Substitutions in a minibinder against a Borrelia Bdr protein

The target is a Bdr family repetitive protein from Borrelia, possibly a single domain of it. Its binding site is mostly helical, with hydrophobic side chains interspersed among charged and polar ones.

Target sequence: MVSQMVLVEIIKAGIKQEIAEDLSYRYYKNELTHKDIEYLKENFDIKLEKVEASLKSDIRDLDNKIDNIENNLNNQIDNVRNELKSNIEKVETSLRAAIASVSNKVKL

Starting binder sequence: PTAEERFAAALKAGAIGLKVLLGEPDSEEARGMTPGQGFMTLLKAQRAIDESLEEIEEERRRQ

Predicted complex (target, then binder):
Amino acid sequence: MVSQMVLVEIIKAGIKQEIAEDLSYRYYKNELTHKDIEYLKENFDIKLEKVEASLKSDIRDLDNKIDNIENNLNNQIDNVRNELKSNIEKVETSLRAAIASVSNKVKL
Amino acid sequence: PTAEERFAAALKAGAIGLKVLLGEPDSEEARGMTPGQGFMTLLKAQRAIDESLEEIEEERRRQ
């Protein structure tokens, strides 16, 4: 009888039930073959490739988010600059009008 | 520990277990393992990698 503990661990590692039963059986009989070990290596390598692909996708998404934040910040800076320029022009216009008004009163 | 810390530990453990099974131990930890210990270490590492990947993918959906 194959121990349920080892079989459960093999299944939890993501190995199909049929293959897990074969591996569990050969493990308890001390009959794990080179083919079994090669399968385990390939299964591990596939998991690593999936993680690598997921991380590369995350890095690409973060790069895009950084670009969007940079563009948004640049737009905010441009908006503040334009508002300040407009406010300075309004103050200049009001000051020029006030100076002109005072100048006219002095002539009269 | 964070999912990234669990992933790093699982990757190291999986590599150690695999090296023991291949008969190519390249660390003190691996040289101290029996083939049975190497097998179980590799299985537990693969489970931990799957769990860490699922957590990373779940966190991605929240963003």
């Amino acid at each position: 009888m194959v121990s349920q503990m080892v079989l459960v661990e093999i299944i939890k590692a993501g190995i199909k039930q049929e293959i897990a039963e074969d591996l569990s059986y050969r493990y308890y009989k001390n009959e794990l073959t080179h083919k079994d070990i090669e399968y385990l290596k390939e299964n591990f390598d596939i998991k690593l490739e999936k993680v690598e692909a997921s991380l590369k996708s995350d890095i690409r998404d973060l790069d895009n988010k950084i670009d969007n934040i940079e563009n948004n910040l640049n737009n905010q800076i441009d908006n503040v600059r334009n508002e300040l320029k407009s406010n300075i022009e309004k103050v200049e216009t009001s000051l020029r009008a006030a100076i002109a008004s005072v100048s006219n009163k002095v002539k009269l | 520990p964070t999912a990234e810390e669990r992933f790093a530990a699982a990757l190291k453990a999986g590599a150690i277990g695999l090296k023991v099974l291949l008969g190519e131990p390249d660390s003190e930890e691996a040289r101290g393992m029996t083939p049975g210990q190497g097998f179980m270490t590799l299985l537990k590492a693969q489970r931990a990698i799957d769990e860490s990947l699922e957590e990373i993918e779940e966190e991605r959906r929240r963003q």

The 63-residue binder meets this site through helices 1 and 3. All structures and binding outcomes are computed predictions, and none is measured. Each mutant is made from, and compared with, the best design so far. Target residues are marked as such, and all others belong to the binder.

1. Glu4Arg/Leu43Met changes a helix 1 glutamate with no stable target contact and a helix 3 leucine lying against target Glu9, Ile10 and Ala13. The change is predicted to help binding greatly, and both substitutions are carried forward. Arg4 forms a salt bridge with target Asp58, and Met43 touches target Ile10, Ala13 and Ile15, while Gln46 loses its hydrogen bond to the backbone of target Leu40. Charge pairing and the flexible fit of methionine may both contribute, but their effects are not separated.

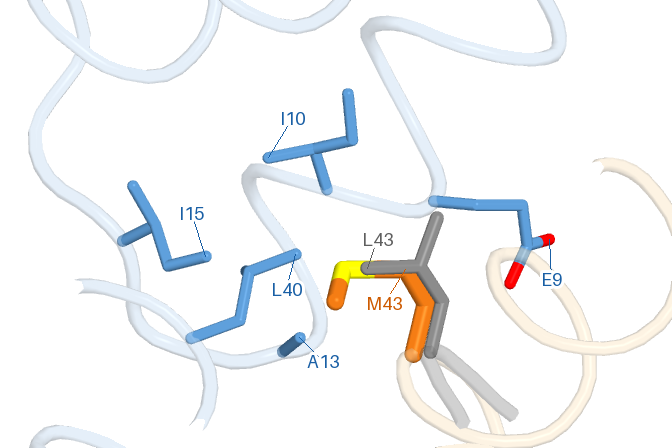
Leu43Met near target Glu9, Ile10, Ala13 and Ile15, with the old side chain gray, the new one orange and target residues blue. Here and below, any dashes link polar atoms that lie close in one sampled model; a bond that most other predictions lack is treated as absent in the text.

2. Leu18His/Ile49Met alters side chains resting on target Lys41 and Lys47, from helices 1 and 3 respectively. The mutant shows a large loss of predicted affinity and is set aside. No reliable complex is obtained. Histidine may suit the aliphatic stem of lysine less well than leucine does, although either substitution could be responsible.

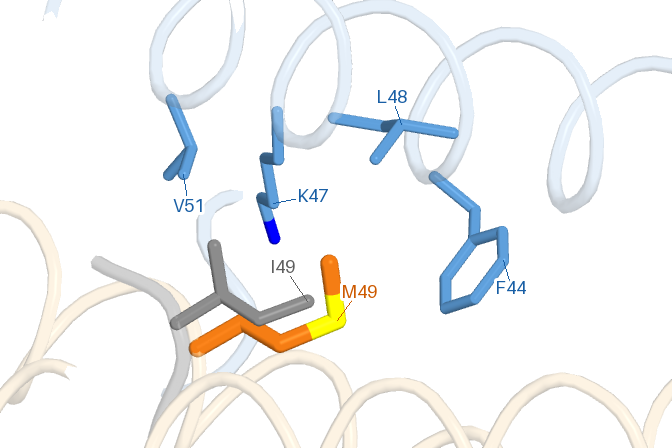
Ile49Met with target Phe44, Lys47, Leu48 and Val51.

3. Leu18Tyr/Asp50Asn replaces the leucine beside target Lys41 and the helix 3 aspartate paired with target Lys47. As a result, much of the predicted affinity is lost, and neither substitution is kept. The binder cannot be placed with confidence. Added bulk at position 18 and removal of the charge at position 50 are both plausible causes.

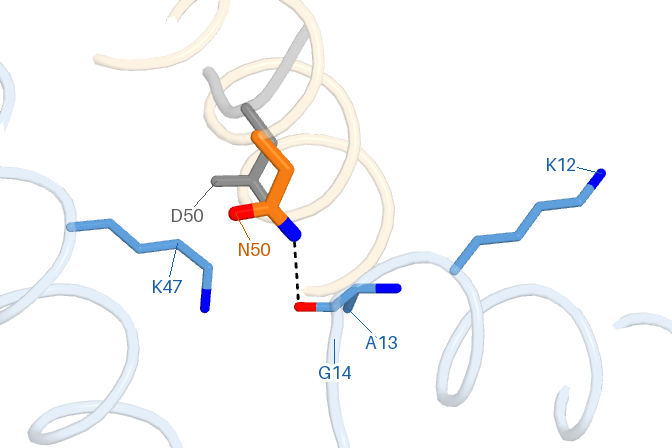
Asp50Asn with target Lys12, Ala13 and Lys47.

4. Leu18Lys/Gln63Ser changes the same neighbor of target Lys41, along with a terminal loop residue that has no persistent contact. The pair is predicted to weaken binding sharply and is dropped. The bound arrangement is uncertain. Repulsion between Lys18 and target Lys41 is a likely explanation, though this substitution is not tested alone.

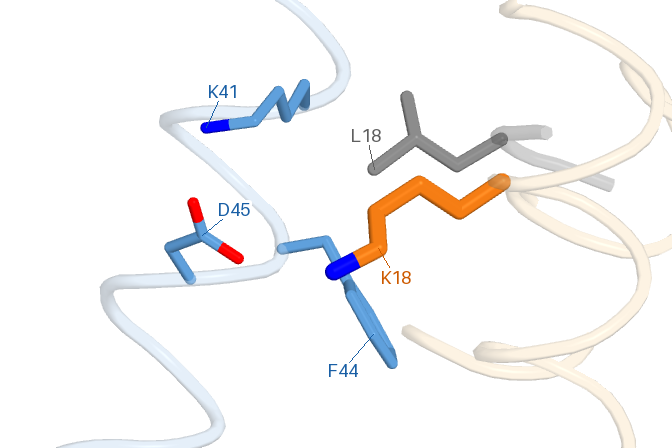
Leu18Lys with target Lys41, Phe44 and Asp45.

5. Asp50Glu lengthens the acidic side chain that touches and forms a salt bridge with target Lys47. The modelled interaction loses strength against the best design so far, so Asp50 stays. Glu50 retains these contacts and also pairs with target Lys50, so the contacts do not explain the loss.

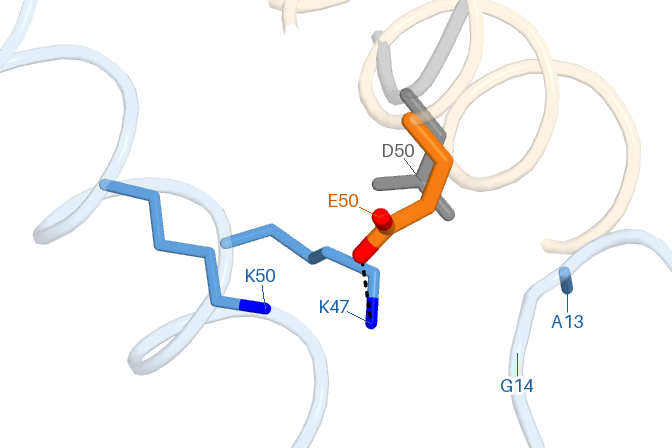
Asp50Glu with target Lys47 and Lys50.

6. Gly14Ser adds a side chain where helix 1 only grazes target Phe44. Binding is expected to fall steeply, and glycine is retained. No dependable binding mode emerges. There may be no room for even a small polar group so near the aromatic ring.

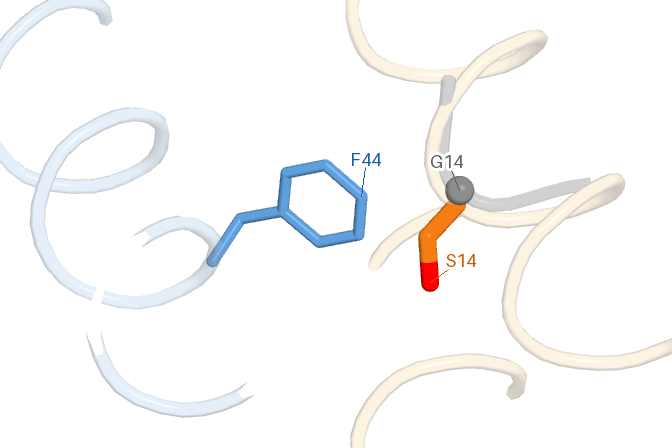
Gly14Ser with target Phe44.

7. Arg4Ile/Met40Ile replaces the arginine paired with target Asp58 and a helix 3 methionine touching target Val6 and Glu9. The change is predicted to hurt binding badly and is discarded. Ile4 has no stable contact and Ile40 keeps only target Val6, although Met43 and Lys44 now reach target Glu9. The missing salt bridge probably matters, but the shorter, branched residue at position 40 may also be costly.

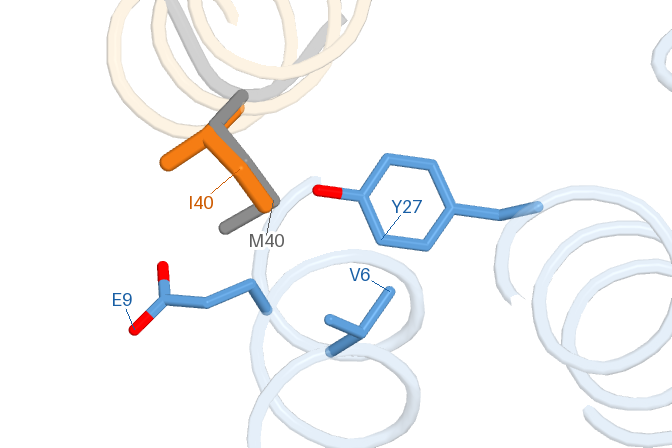
Met40Ile with target Val6, Glu9 and Tyr27.

8. Phe39Tyr/Arg60Gln alters both ends of helix 3. Phe39 sits among target Ile10, Tyr27, Leu32 and Leu40, while Arg60 hydrogen-bonds to target Ser54 and Ser57 and pairs with target Asp58 and Asp61. The mutant shows a large loss of predicted affinity and is not kept. Its placement is unreliable. A hydroxyl in a hydrophobic pocket, the loss of charge beside the aspartates, or both could be responsible.

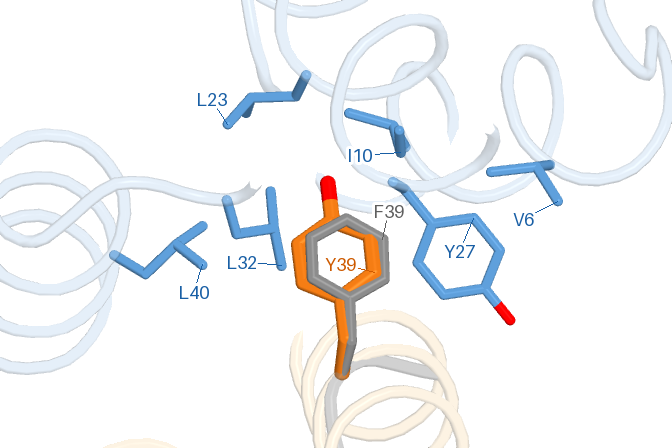
Phe39Tyr, laid onto the earlier design's pose, with target Ile10, Tyr27, Leu32 and Leu40.

9. Gln46His changes a central helix 3 residue that touches target Ala13 and Lys47 and hydrogen-bonds to target Asn43. Much of the computed affinity is lost as a result, and the mutant is set aside. His46 adds a contact with target Phe44 but lacks the hydrogen bond. Its polar ring may be partly buried without a partner.

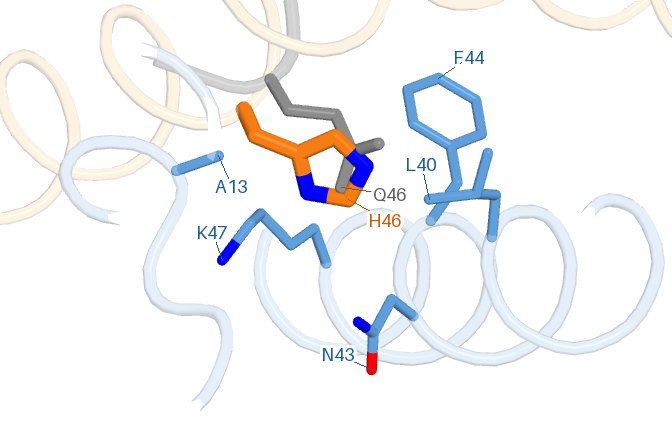
Gln46His with target Ala13, Asn43, Phe44 and Lys47.

10. Leu42Tyr enlarges a helix 3 residue lying against target Leu40 and Phe44. It greatly weakens predicted binding, so leucine stays. Tyr42 keeps both neighbors and hydrogen-bonds to the backbone of target Leu40. These contacts do not account for the decline, though the ring may crowd the interface.

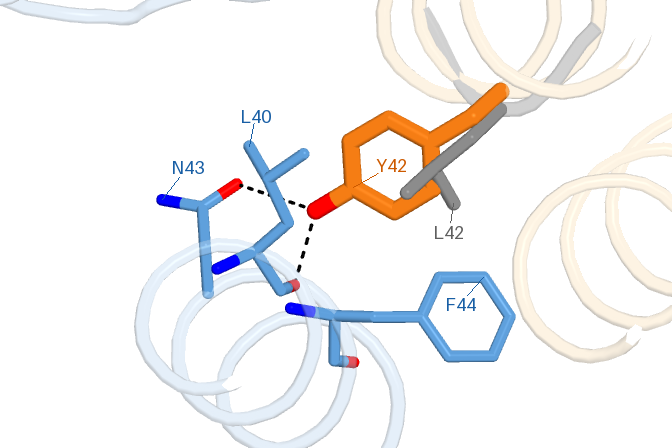
Leu42Tyr with target Leu40, Asn43 and Phe44.

11. Gln46Phe replaces the glutamine that touches target Ala13 and Lys47 and hydrogen-bonds to target Asn43. The modelled interaction gains strength over the best design so far, and Phe46 is carried forward. The ring contacts target Ala13, Leu40, Asn43, Phe44 and Lys47. Leu11 and Leu18 now reach target Phe44, while Leu42 leaves it. Broad nonpolar packing probably repays the lost hydrogen bond in a way that the more polar histidine cannot.

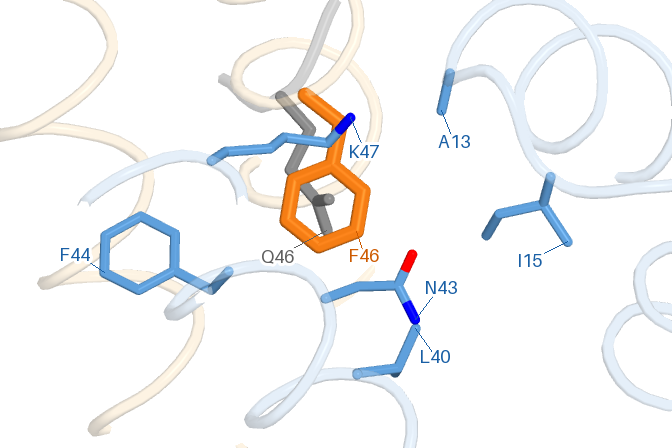
Gln46Phe with target Ala13, Leu40, Asn43, Phe44 and Lys47.

12. Gly14Val/Phe39Tyr changes the glycine skimming target Phe44 and the ring seated among target Ile10, Tyr27, Leu32 and Leu40. Binding is expected to fall sharply, and neither substitution is retained. No credible complex is found. Crowding at position 14 would agree with mutant 6, but the added hydroxyl at position 39 may also interfere.

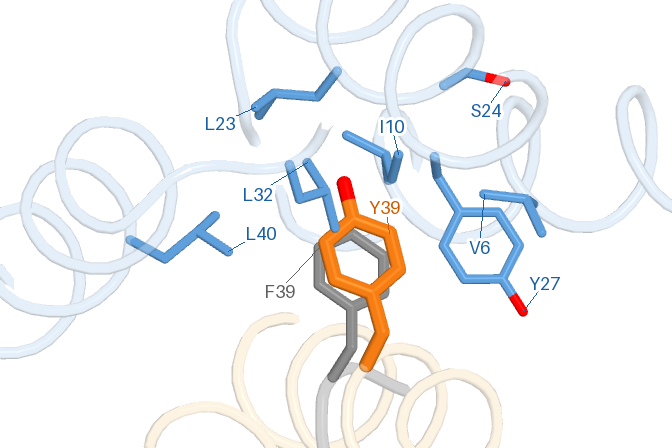
Phe39Tyr with target Ile10, Leu23, Tyr27, Leu32 and Leu40.

13. Phe7Leu/Ile16Leu/Met40Arg alters a helix 1 ring touching target Val51 and Leu55, an isoleucine with no stable contact, and the methionine against target Val6 and Glu9. The change is predicted to help binding, and all three substitutions are carried forward. Leu7 keeps only target Val51, Leu16 stays off the interface, and Leu11 loses target Phe44 and Leu48. Arg40 lies against target Val6 and Tyr27 and forms a salt bridge with target Glu9. Its long stem and charged tip appear to suit this mixed surface, although its contribution is not isolated.

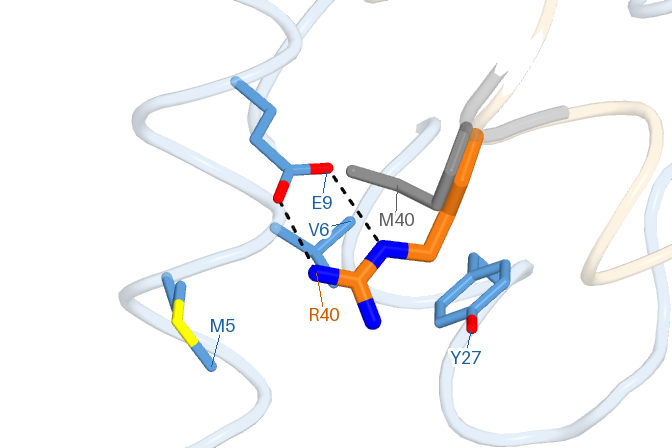
Met40Arg with target Val6, Glu9 and Tyr27.

14. Arg47Gln neutralizes a helix 3 residue that touches the similarly charged target Lys12. It leaves predicted binding essentially unchanged and is not adopted. Gln47 still touches target Lys12, and the result suggests that the original repulsion costs little.

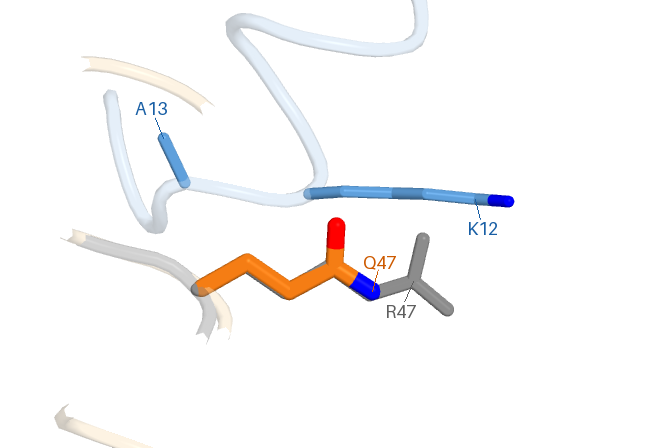
Arg47Gln with target Lys12 and Ala13.

15. Phe39Ile/Met43Trp/Asp50Tyr replaces the ring in the pocket around target Tyr27, the methionine on target Ile10, Ala13 and Ile15, and the aspartate paired with target Lys47. The modelled interaction is far weaker than that of the best design so far, and the mutant is discarded. Its geometry is uncertain. An underfilled pocket, an oversized tryptophan and a lost salt bridge are all possible causes.

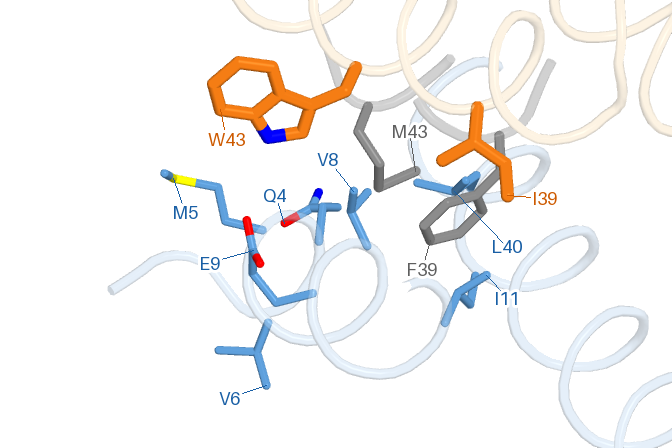
Phe39Ile/Met43Trp with target Met5, Val6, Glu9 and Leu40.

16. Asp50Phe/Leu53Val/Arg60Lys changes the partner of target Lys47, a helix 3 leucine on target Lys50 and Val51, and the arginine spanning target Ser54, Ser57, Asp58 and Asp61. Binding is expected to fall, and none of the substitutions is kept. Phe50 has no lasting contact, Val53 scarcely reaches target Val51, and Lys60 retains only the salt bridge to target Asp58. The loss may reflect thinner contact along this whole stretch, including the more limited hydrogen bonding of lysine.

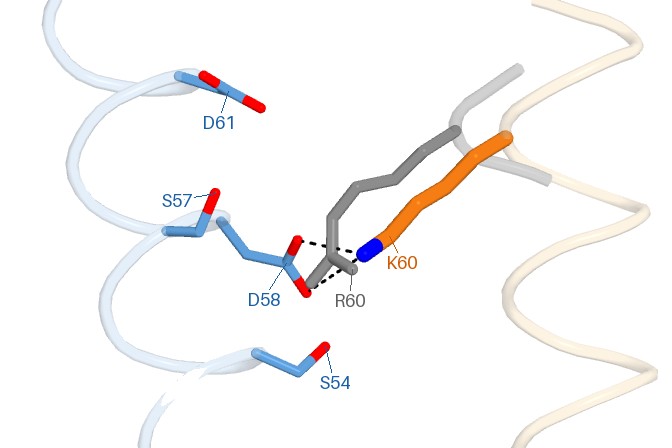
Arg60Lys with target Ser54, Ser57, Asp58 and Asp61.

17. Leu11Ile moves the branch point of a helix 1 side chain touching target Val51. Predicted affinity is neither appreciably gained nor lost, and Leu11 stays. Ile11 contacts target Leu48 as well as Val51, and this hydrophobic patch seems to accept either shape.

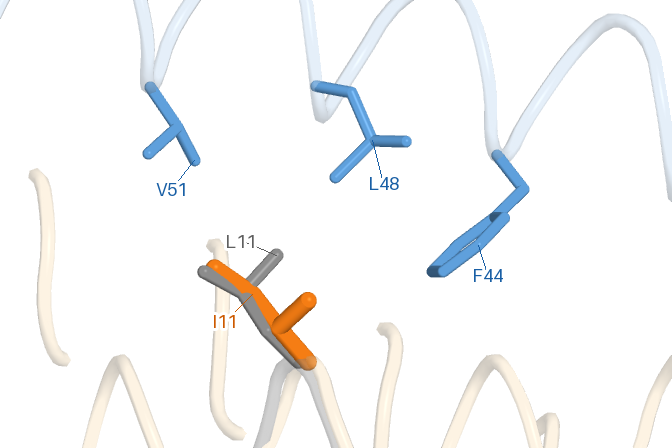
Leu11Ile with target Phe44, Leu48 and Val51.

18. Met43Val shortens the side chain resting on target Ile10, Ala13 and Ile15. It leaves modelled binding about the same and is not adopted. Val43 touches target Glu9 and Ile10, and Leu42 regains target Phe44. A smaller hydrophobic residue appears sufficient in this background.

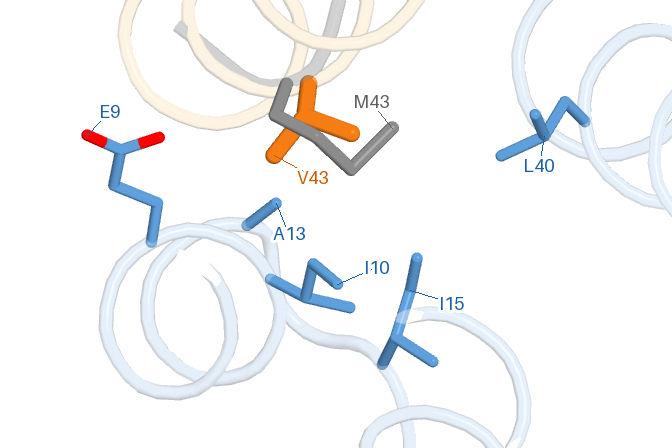
Met43Val with target Glu9, Ile10, Ala13 and Ile15.

19. Phe39Met/Ile49Asp/Leu53Met replaces the pocket ring beside target Tyr27, the isoleucine on target Phe44 and Lys47, and the leucine on target Lys50 and Val51. The computed interaction loses much of its strength against the best design so far, and the mutant is dropped. No trustworthy complex results. A carboxylate against target Phe44 and the loss of aromatic packing at position 39 may each be unfavorable.

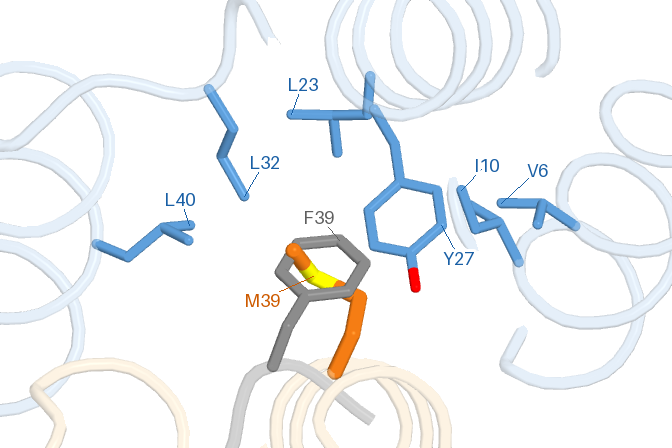
Phe39Met with target Ile10, Tyr27, Leu32 and Leu40.

The best design overall is mutant 13, which carries Glu4Arg/Phe7Leu/Ile16Leu/Met40Arg/Leu43Met/Gln46Phe. It is predicted to bind far better than the starting design, and its interface is modelled with confidence.

Final binder sequence: PTARERLAAALKAGALGLKVLLGEPDSEEARGMTPGQGFRTLMKAFRAIDESLEEIEEERRRQ

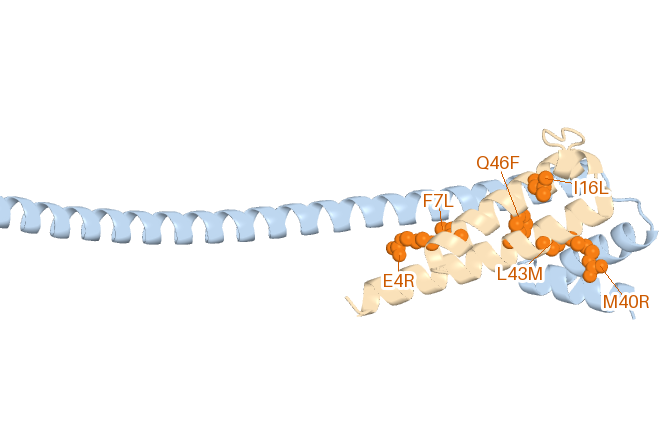
The final complex, with the target pale blue, the binder pale orange and side chains that differ from the start as orange spheres.

The predictions favor a hydrophobic center on helix 3, with Phe39 among target Ile10, Tyr27, Leu32 and Leu40, Leu42 on target Leu40, and Phe46 between target Ala13, Leu40 and Phe44. Ile49 and Leu53 extend this face. Helix 1 adds leucines at positions 7 and 11 against target Val51, at 18 against target Lys41 and Phe44, and at 21 and 22 against target Ile37. Around this core, the favored design matches charges, pairing Arg4 with target Asp58, Arg40 with target Glu9, Asp50 with target Lys47, and Arg60 with target Asp58 and Asp61. Isoleucine at 11, valine at 43 and glutamine at 47 are tolerated.

The predictions also favor keeping glycine at 14, where even serine is costly, and avoiding tyrosine at 42, histidine at 46 and glutamate at 50. Polar or bulky residues at 18, replacement of Phe39, an acid at 49 and removal of Arg4 or Arg60 also appear unfavorable, although that evidence comes only from combined substitutions.